# Editing a nanobody against a phage tail assembly protein

## The starting design

The starting design is a 123-residue nanobody that lies against a largely helical surface of its target, a phage tail assembly protein from Pseudomonadota.

Target sequence: MTKPIKQIASVTLEAPVIRGEQTIEVVELRRPQAGELRGLSLSDLLNMEVTAVIKLLPRISTPALLEQEVAALEPQDLVSIAAEIAGFLLPKSALEAGFQTA

Starting nanobody: QVQLVESGGGLVQAGGSLRLSCTASGRTFEIQITAWFRQAPGKERDRVSAITWRLDRIWYHDSVKGRFTISRDNAKNTVYLQMNSLKPEDTAVYYCAAALGFLVRSESDFDYWGQGTQVTVSS

Modelled complex:
């Protein structure tokens, strides 16, 4: 049985984002569409480049995070989010393809 | 900064088994991929197996597929390589290495390396 393509991922933040009286503890991420990747390098996202993640996250997060809020995330939370993004972009066989050619 | 320490190497007869461990310390949350490499005497270092820490991706070199199993225990920051049905040609120094991104093609894409552990398989 083939697994359906993952459309949504959730990340529980170690350090919640505080926005006035609102506390954001869980960030929902959706699979980006091509338009949402505009201006961003796929290789940068797959290599965990912080600037690319900071720019993408506001476009795909629920609640929608501001770049300032993303830039202030704890490193562990940023890495968790970036890894979920990589999971949306990376084909299931990508490790085989990339690593094979070494 | 990340440090990697291998253990579990040794001498074993052909057909035997060994389990290698690679334990990470330091900023371990940055690691995306841990891979095993091996280097036999007089040969270049070659890829053996790789595993992602947060995704469900695993890779095996064809020469070890079906005999070796890579796994991880995230709570212990440890990756294991279970080596079964060992052959004399598996004799090598085994290294674990960690990469901070997902685009890996060669050993130059791995940022941190262990010291290596000797595996010797006698006929």
């Amino acid at each position: 049985m083939t697994k359906p393509i993952k459309q949504i991922a959730s990340v529980t933040l170690e350090a919640p984002v505080i926005r006035g009286e609102q506390t954001i503890e869980v960030v929902e991420l959706r699979r980006p569409q091509a338009g949402e990747l505009r201006g961003l390098s796929l290789s940068d996202l797959l290599n965990m480049e912080v600037t690319a993640v900071i720019k993408l996250l506001p476009r795909i997060s629920t609640p929608a995070l501001l770049e300032q809020e993303v830039a202030a995330l704890e490193p562990q939370d940023l890495v968790s989010i970036a890894a979920e993004i990589a999971g949306f972009l990376l084909p299931k066989s990508a490790l085989e393809a990339g690593f094979q050619t070494a | 900064q990340v440090q990697l320490v291998e253990s579990g190497g040794g001498l074993v007869q052909a057909g035997g088994s060994l389990r290698l461990s690679c334990t990470a310390s330091g900023r371990t949350f940055e690691i995306q991929i841990t891979a095993w490499f091996r280097q036999a005497p007089g040969k270049e270092r070659d890829r053996v197996s790789a595993i992602t820490w947060r995704l469900d991706r695993i890779w095996y070199h064809d020469s070890v597929k079906g005999r070796f199993t890579i796994s991880r225990d995230n709570a212990k920051n440890t990756v294991y390589l279970q080596m079964n049905s060992l052959k004399p040609e598996d004799t090598a120094v085994y290294y674990c290495a960690a990469a901070l991104g997902f685009l890996v093609r060669s050993e130059s894409d791995f940022d941190y390396w262990g010291q290596g552990t000797q595996v010797t398989v006698s006929s």

Residues are numbered sequentially along each chain, without an antibody numbering scheme. Every structure, gain, loss and tie described here is computed rather than measured.

In CDR3, Phe102 forms a backbone-to-backbone hydrogen bond with target Leu46 and rests among target Met48, Ala86 and Leu90. Its neighbor Leu103 meets target Ser43, Leu46 and Asn47. The nanobody's Ala35, Arg47, Ala50, Trp59, Val104 and Phe110 gather around target Phe99, while Phe29 in CDR1 covers target Pro75, Gln76 and Val79. This is the first working design, the one that receives the edits and sets the standard for comparison.

## Design 1: Trp53His/Phe102Leu

Trp53His/Phe102Leu is predicted to impair binding to the target. Trp53 in CDR2 has no stable target contact, whereas Phe102 occupies a hydrophobic patch that the smaller leucine may cover less well. The variant cannot be placed reliably on the target, so this explanation is tentative. Neither edit is kept.

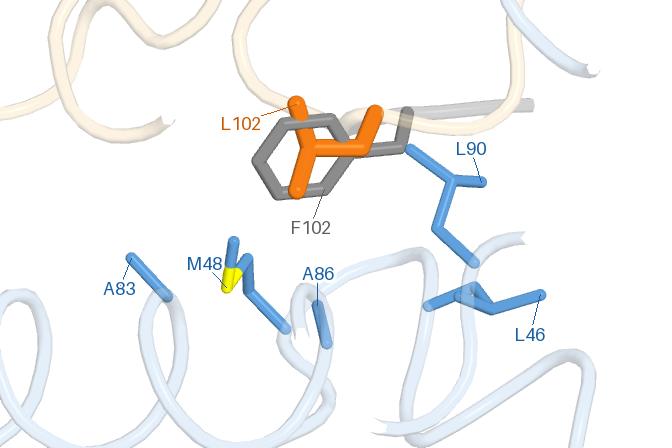
Phe102Leu is shown near target Leu46, Met48, Ala86 and Leu90, with the old side chain gray, the new one orange and target residues blue. Here and below, any dashes link polar atoms that lie close in one sampled model; some don't hold up in repeat predictions, and the text doesn't count them.

## Design 2: Phe102Tyr/Val104Leu

When Phe102Tyr/Val104Leu is introduced into the working design, predicted binding improves. Tyr102 retains the backbone hydrogen bond and hydrophobic contacts of phenylalanine and also reaches target Ala83. Leu104, like valine, lies against target Phe99. Both CDR3 side chains grow a little and may fill the interface more closely, although their contributions cannot be separated. Both edits enter the working design.

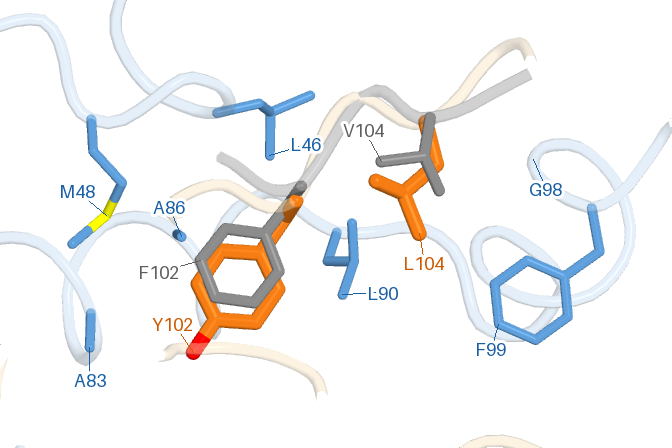
Phe102Tyr and Val104Leu appear with target Leu46, Met48, Ala83, Leu90 and Phe99.

## Design 3: Tyr102His/Phe110Ile

When Tyr102His/Phe110Ile is modeled, the complex is strongly destabilized. No dependable binding geometry emerges. Histidine offers a smaller, more polar ring to the patch around target Met48, and isoleucine replaces a CDR3 ring that touches target Phe99. Either could weaken hydrophobic packing, and both are discarded.

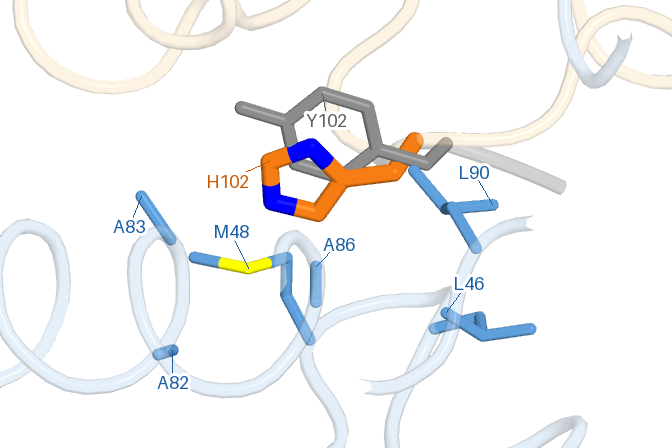
Tyr102His is drawn with target Leu46, Met48, Ala83, Ala86 and Leu90.

## Design 4: Leu55Lys/Phe110Leu

The Leu55Lys/Phe110Leu variant is expected to bind less tightly than the working design. Leu55 in CDR2 touches target Gly87 and Phe110 touches target Phe99, but neither replacement holds a stable contact. The nanobody's Arg54 gains a salt bridge to target Glu84 while approaching the like charge of target Lys6. The new ion pair apparently cannot offset the other changes, and the working design stands.

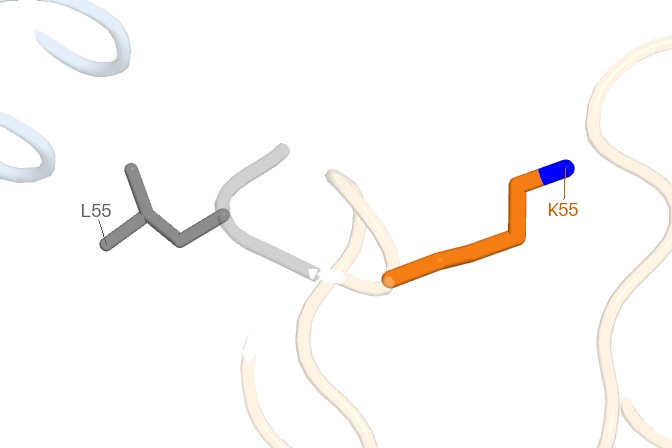
Leu55Lys is shown with the old nanobody laid onto the new pose and no target residue near enough to draw.

## Design 5: Ala50Met/Tyr102Gly

The Ala50Met/Tyr102Gly variant's affinity is estimated to be far lower than that of the working design. Its position on the target is uncertain, so only general chemistry offers a guide. Glycine removes the ring and may loosen CDR3, while methionine may crowd target Phe99, which the small Ala50 already touches. Both edits are dropped.

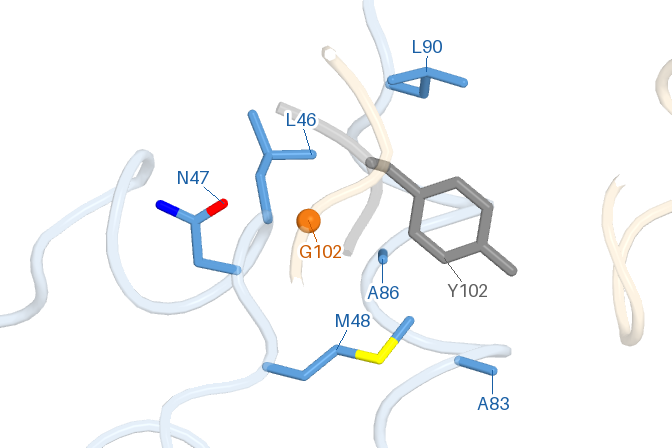
Tyr102Gly appears with target Leu46, Asn47, Met48, Ala86 and Leu90.

## Design 6: Phe29Ile/Arg57Pro

For Phe29Ile/Arg57Pro, the prediction is a probable impairment. Ile29 keeps target Gln76 and Val79 but loses target Pro75. In the working design, Arg57 of CDR2 hydrogen-bonds to the backbone of target Pro91; proline gives up that bond and rests against target Lys92 and Leu95. Contacts around target Phe99 also rearrange. Reduced coverage by Ile29 or backbone strain from Pro57 could be responsible, and neither is retained.

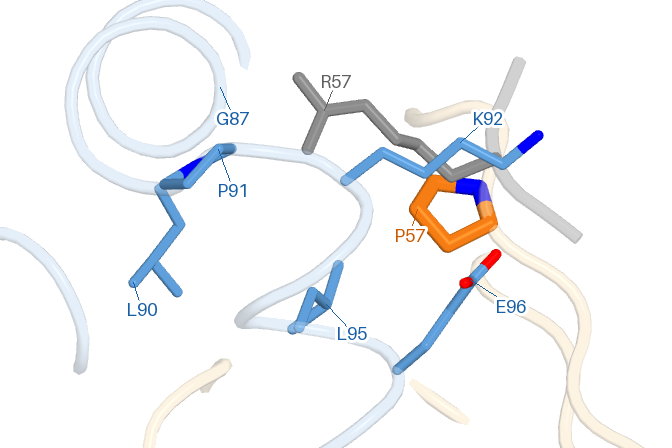
Arg57Pro is shown with target Leu90, Pro91, Lys92 and Leu95.

## Design 7: Phe29Asp/Glu107Leu

When Phe29Asp/Glu107Leu is introduced, predicted binding declines sharply. Asp29 loses the ring's contacts with target Pro75, Gln76 and Val79, although the nanobody's Arg54 now reaches the last of these. CDR3 position 107 has no stable contact before or after. The likelier cause is that a short, charged side chain suits this partly hydrophobic patch poorly. The pair is set aside.

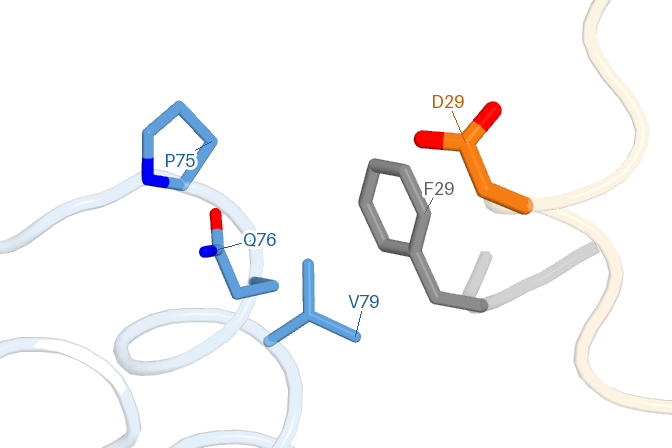
Phe29Asp is drawn with target Pro75, Gln76 and Val79.

## Design 8: Arg54Gln/Tyr102Met

Modeling Arg54Gln/Tyr102Met gives a less stable complex. Gln54 touches target Ala83 just as arginine does. Met102 preserves the backbone hydrogen bond but no longer reaches that alanine, and nearby Leu104 loses target Phe99. A flexible chain may support CDR3 less well than a rigid ring, though removing the arginine charge may also matter. The working design is unchanged.

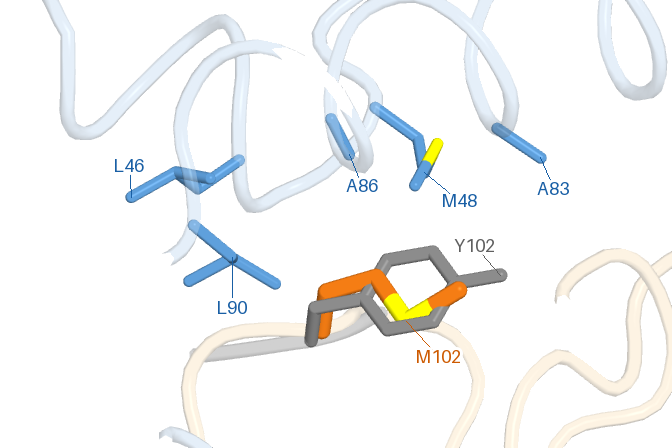
Tyr102Met appears with target Leu46, Met48, Ala83, Ala86 and Leu90.

## Design 9: Ala35Met/Arg57Thr

The Ala35Met/Arg57Thr variant is expected to bind more tightly than the working design. Met35 in CDR1 keeps alanine's contact with target Phe99 and extends to target Ala102. Thr57 gives up the hydrogen bond to target Pro91 and lies against target Lys92 and Leu95.

Other nanobody residues adjust. Ile33 shifts from target Leu95 to Phe99, and Trp59 also leaves that leucine. Framework Arg47 trades target Phe99 for contact with target Ala102 and a hydrogen bond to the backbone of target Gln100. Together the edits may seat the target's C-terminal end more snugly, and both join the working design.

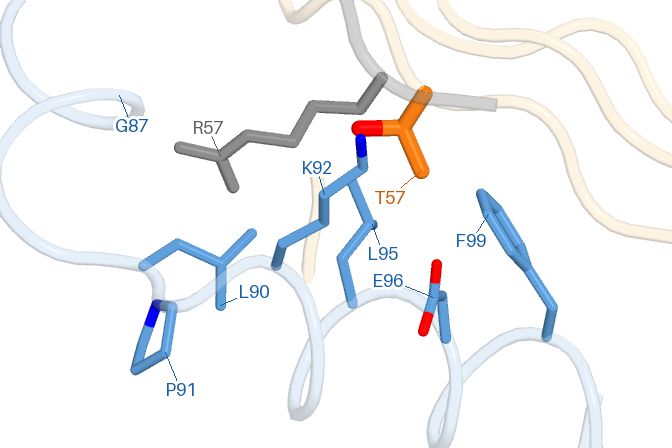
Arg57Thr is shown with target Pro91, Lys92, Leu95 and Phe99.

## Design 10: Thr52Leu/Leu55Arg

The Thr52Leu/Leu55Arg variant's affinity is estimated to be close to that of the working design. In CDR2, Leu52 presses against target Leu95 and Phe99, which threonine only grazes. Arg55 exchanges contact with target Gly87 for a hydrogen bond to the backbone of target Ala83, and Thr57 loses target Lys92. Gains and losses may cancel, and the edits are not carried forward.

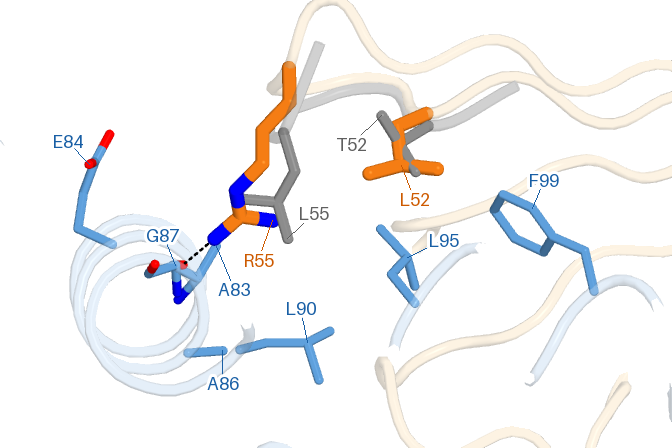
Leu55Arg and Thr52Leu appear with target Ala83, Gly87, Leu95 and Phe99.

## Design 11: Phe29Tyr/Leu55Ile

Phe29Tyr/Leu55Ile is computed to be a probable impairment. Tyr29 covers the same target residues as phenylalanine, while Ile55 touches target Leu95 instead of Gly87. Burying the new hydroxyl may carry a cost, or the beta-branched isoleucine may fit the helix less well. The contacts do not settle the question, and neither edit stays.

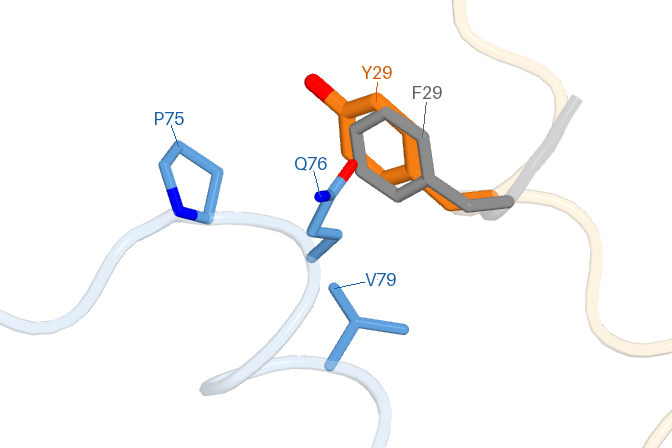
Phe29Tyr is drawn with target Pro75, Gln76 and Val79.

## Design 12: Trp59Val/Arg105Trp

When Trp59Val/Arg105Trp is introduced, predicted binding falls steeply. Trp59 in CDR2 spans target Phe99 and Gln100, whereas valine meets target Leu95, Glu96 and Phe99. In CDR3, Arg105 brushes the end of the target, and tryptophan finds no stable contact. Ile33 loses target Phe99, Met35 loses target Ala102, and Arg47 loses its bond to target Gln100. This suggests that the target's C-terminal end is unseated, and the edits are discarded.

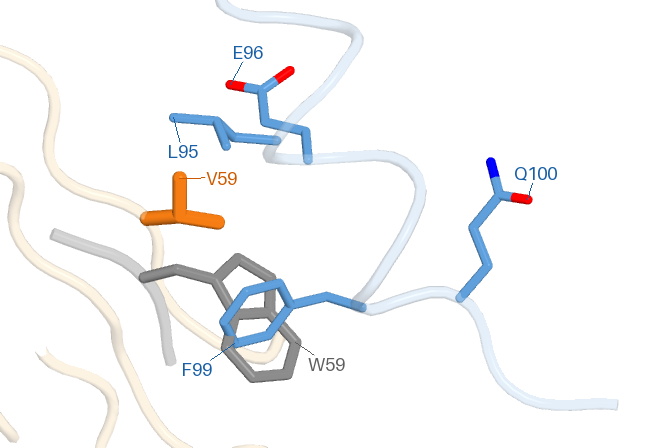
Trp59Val is shown with target Leu95, Glu96, Phe99 and Gln100.

## Design 13: Ile33Tyr/Leu100Ile

When Ile33Tyr/Leu100Ile is modeled, the complex is greatly destabilized. Ile33 rests on target Phe99, but tyrosine only skims target Leu95, and both Met35 and Phe110 lose target Ala102. CDR3 position 100 grazes target Met48 with either side chain. Tyrosine may be too bulky here, although isoleucine could also alter the shape of CDR3. The working design stands.

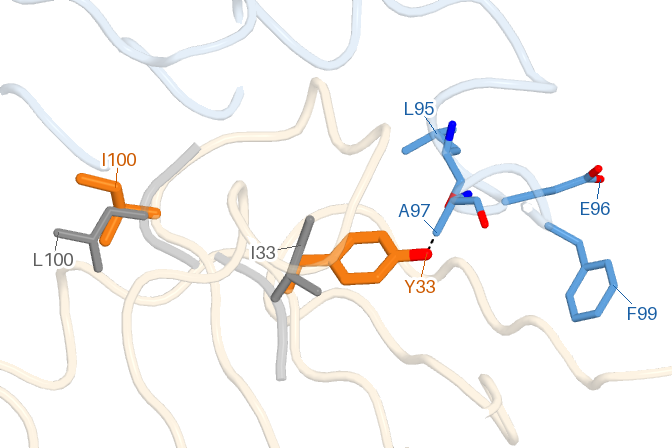
Ile33Tyr and Leu100Ile appear with target Leu95, Glu96, Ala97 and Phe99.

## Design 14: Tyr102Leu/Leu103Val

By prediction, the Tyr102Leu/Leu103Val variant may well bind less tightly than the working design. The CDR3 backbone keeps its hydrogen bonds to target Leu46 and Asn47. However, Leu102 loses target Ala86, Val103 loses target Ser43, and Leu55 leaves target Gly87. Side-chain reach seems to matter even when the backbone remains anchored. Neither edit is adopted.

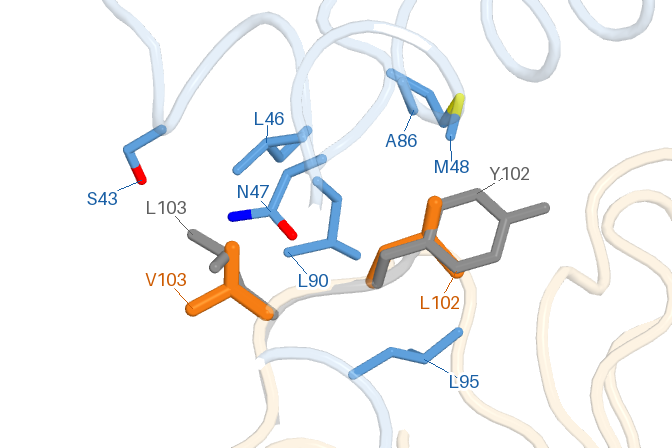
Tyr102Leu and Leu103Val are drawn with target Ser43, Leu46, Asn47, Met48, Ala86 and Leu90.

## Design 15: Thr52Lys/Thr57Ser

The Thr52Lys/Thr57Ser variant's affinity is estimated to be much lower than that of the working design. Lys52 brings a charged side chain against target Leu95, which threonine touches only lightly. Ser57, lacking threonine's methyl group, loses target Lys92 and Leu95. Ile33, Met35 and Arg47 give up the same contacts as in design 12, though Arg47 now engages target Phe99. A poorly solvated charge and lost packing are both plausible causes, and the pair is dropped.

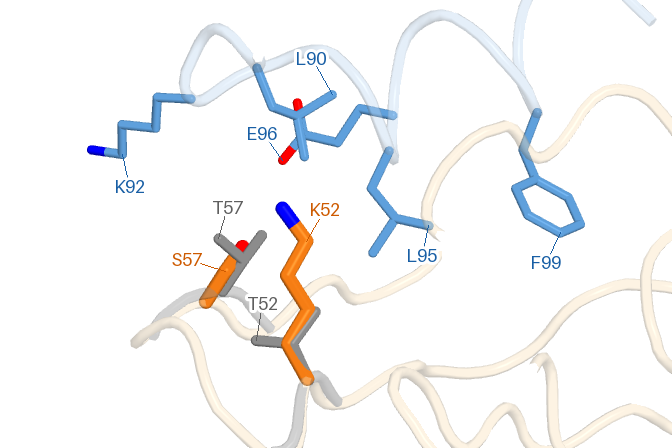
Thr57Ser and Thr52Lys are shown with target Leu90, Lys92, Leu95 and Phe99.

## Design 16: Trp59Gln/Leu100Ile

For Trp59Gln/Leu100Ile, the prediction is a large impairment. Gln59, like Val59, meets target Leu95, Glu96 and Phe99 but misses target Gln100, and the same losses recur at Ile33, Met35 and Arg47. Ile100 still only grazes target Met48. The repetition suggests that tryptophan's broad ring helps position the target's end, though Leu100Ile also occurs in design 13 and may contribute. Neither edit is kept.

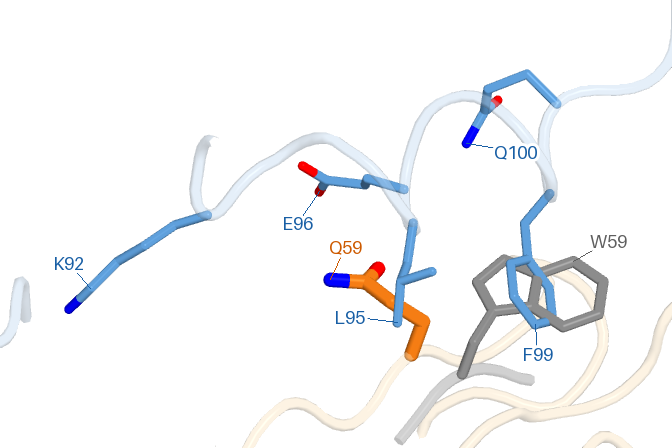
Trp59Gln appears with target Leu95, Glu96, Phe99 and Gln100.

## Design 17: Met35Ala/Tyr102Leu

When Met35Ala/Tyr102Leu is introduced, predicted binding declines greatly. Ala35 holds neither target Phe99 nor Ala102. Leu102 retains only target Met48, and the CDR3 backbone bonds to target Leu46 and Asn47 disappear. Those bonds survive with Leu102 in design 14, so weakening two parts of the interface at once may explain the larger loss. The working design keeps Met35 and Tyr102.

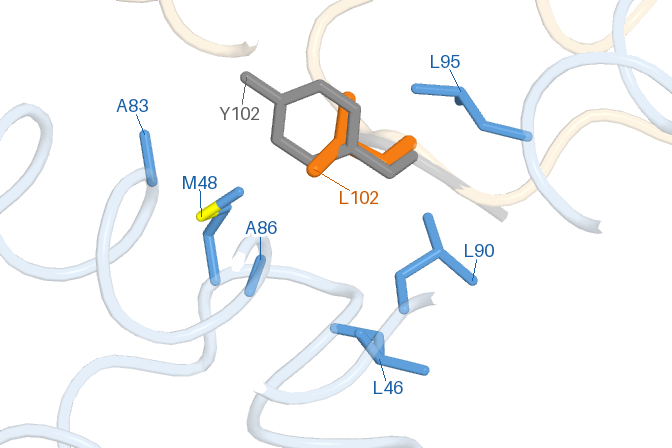
Tyr102Leu is drawn with target Leu46, Met48, Ala83, Ala86 and Leu90.

## Design 18: Phe29Tyr/Trp59Met

Modeling Phe29Tyr/Trp59Met yields a destabilized complex. Tyr29 again preserves phenylalanine's contacts, while Met59 trades target Gln100 for target Leu95 and Glu96. Ile33 and Leu104 lose target Phe99. Met35 keeps target Ala102, which may help explain a milder loss than in the Val59 and Gln59 designs, though the partner edits differ. The pair is not retained.

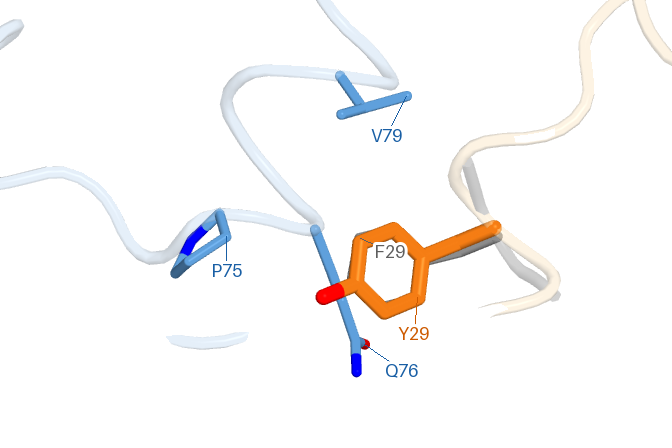
Phe29Tyr is shown beside target Pro75, Gln76 and Val79.

## The final design and what the target favors

The best design overall is design 9, which carries Ala35Met/Arg57Thr/Phe102Tyr/Val104Leu. Its predicted binding is far better than that of the start, and its interface is modeled with moderate confidence.

Final nanobody: QVQLVESGGGLVQAGGSLRLSCTASGRTFEIQITMWFRQAPGKERDRVSAITWRLDTIWYHDSVKGRFTISRDNAKNTVYLQMNSLKPEDTAVYYCAAALGYLLRSESDFDYWGQGTQVTVSS

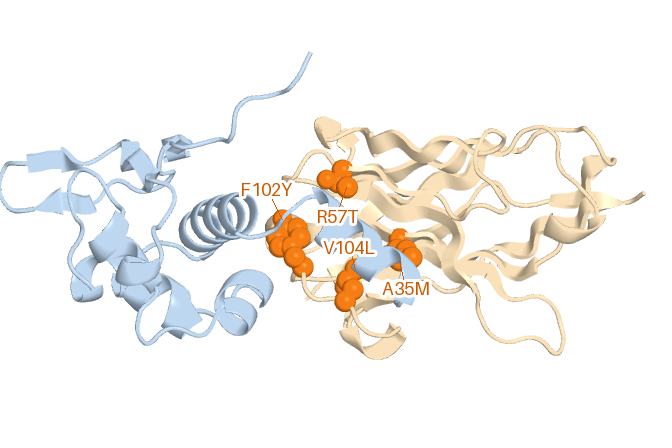
The whole final complex is shown with the target pale blue, the nanobody pale orange and the side chains that differ from the start as orange spheres.

Because every edit comes with a partner, preferences at single positions remain inferences. In CDR3, the predictions favor a six-membered aromatic ring at position 102, tyrosine in the best design, over target Met48, Ala86 and Leu90. Leucines follow at 103 and 104, and the loop's backbone bonds to target Leu46 and Asn47.

Around target Phe99 and the C-terminal end, they favor a hydrophobic cradle of Ile33, Met35, a small Ala50, a broad Trp59 and Phe110, with Arg47 bonding to the target backbone. Elsewhere they favor Phe29 over target Pro75 and Val79, Leu55 against target Gly87, and Thr57 beside target Lys92 and Leu95.

The predictions argue against smaller or nonaromatic side chains at nanobody positions 59 and 102, charge at 29 or 52, and a bulky ring at 33. They also suggest that a new salt bridge or hydrogen bond offers little when existing packing is lost along the way.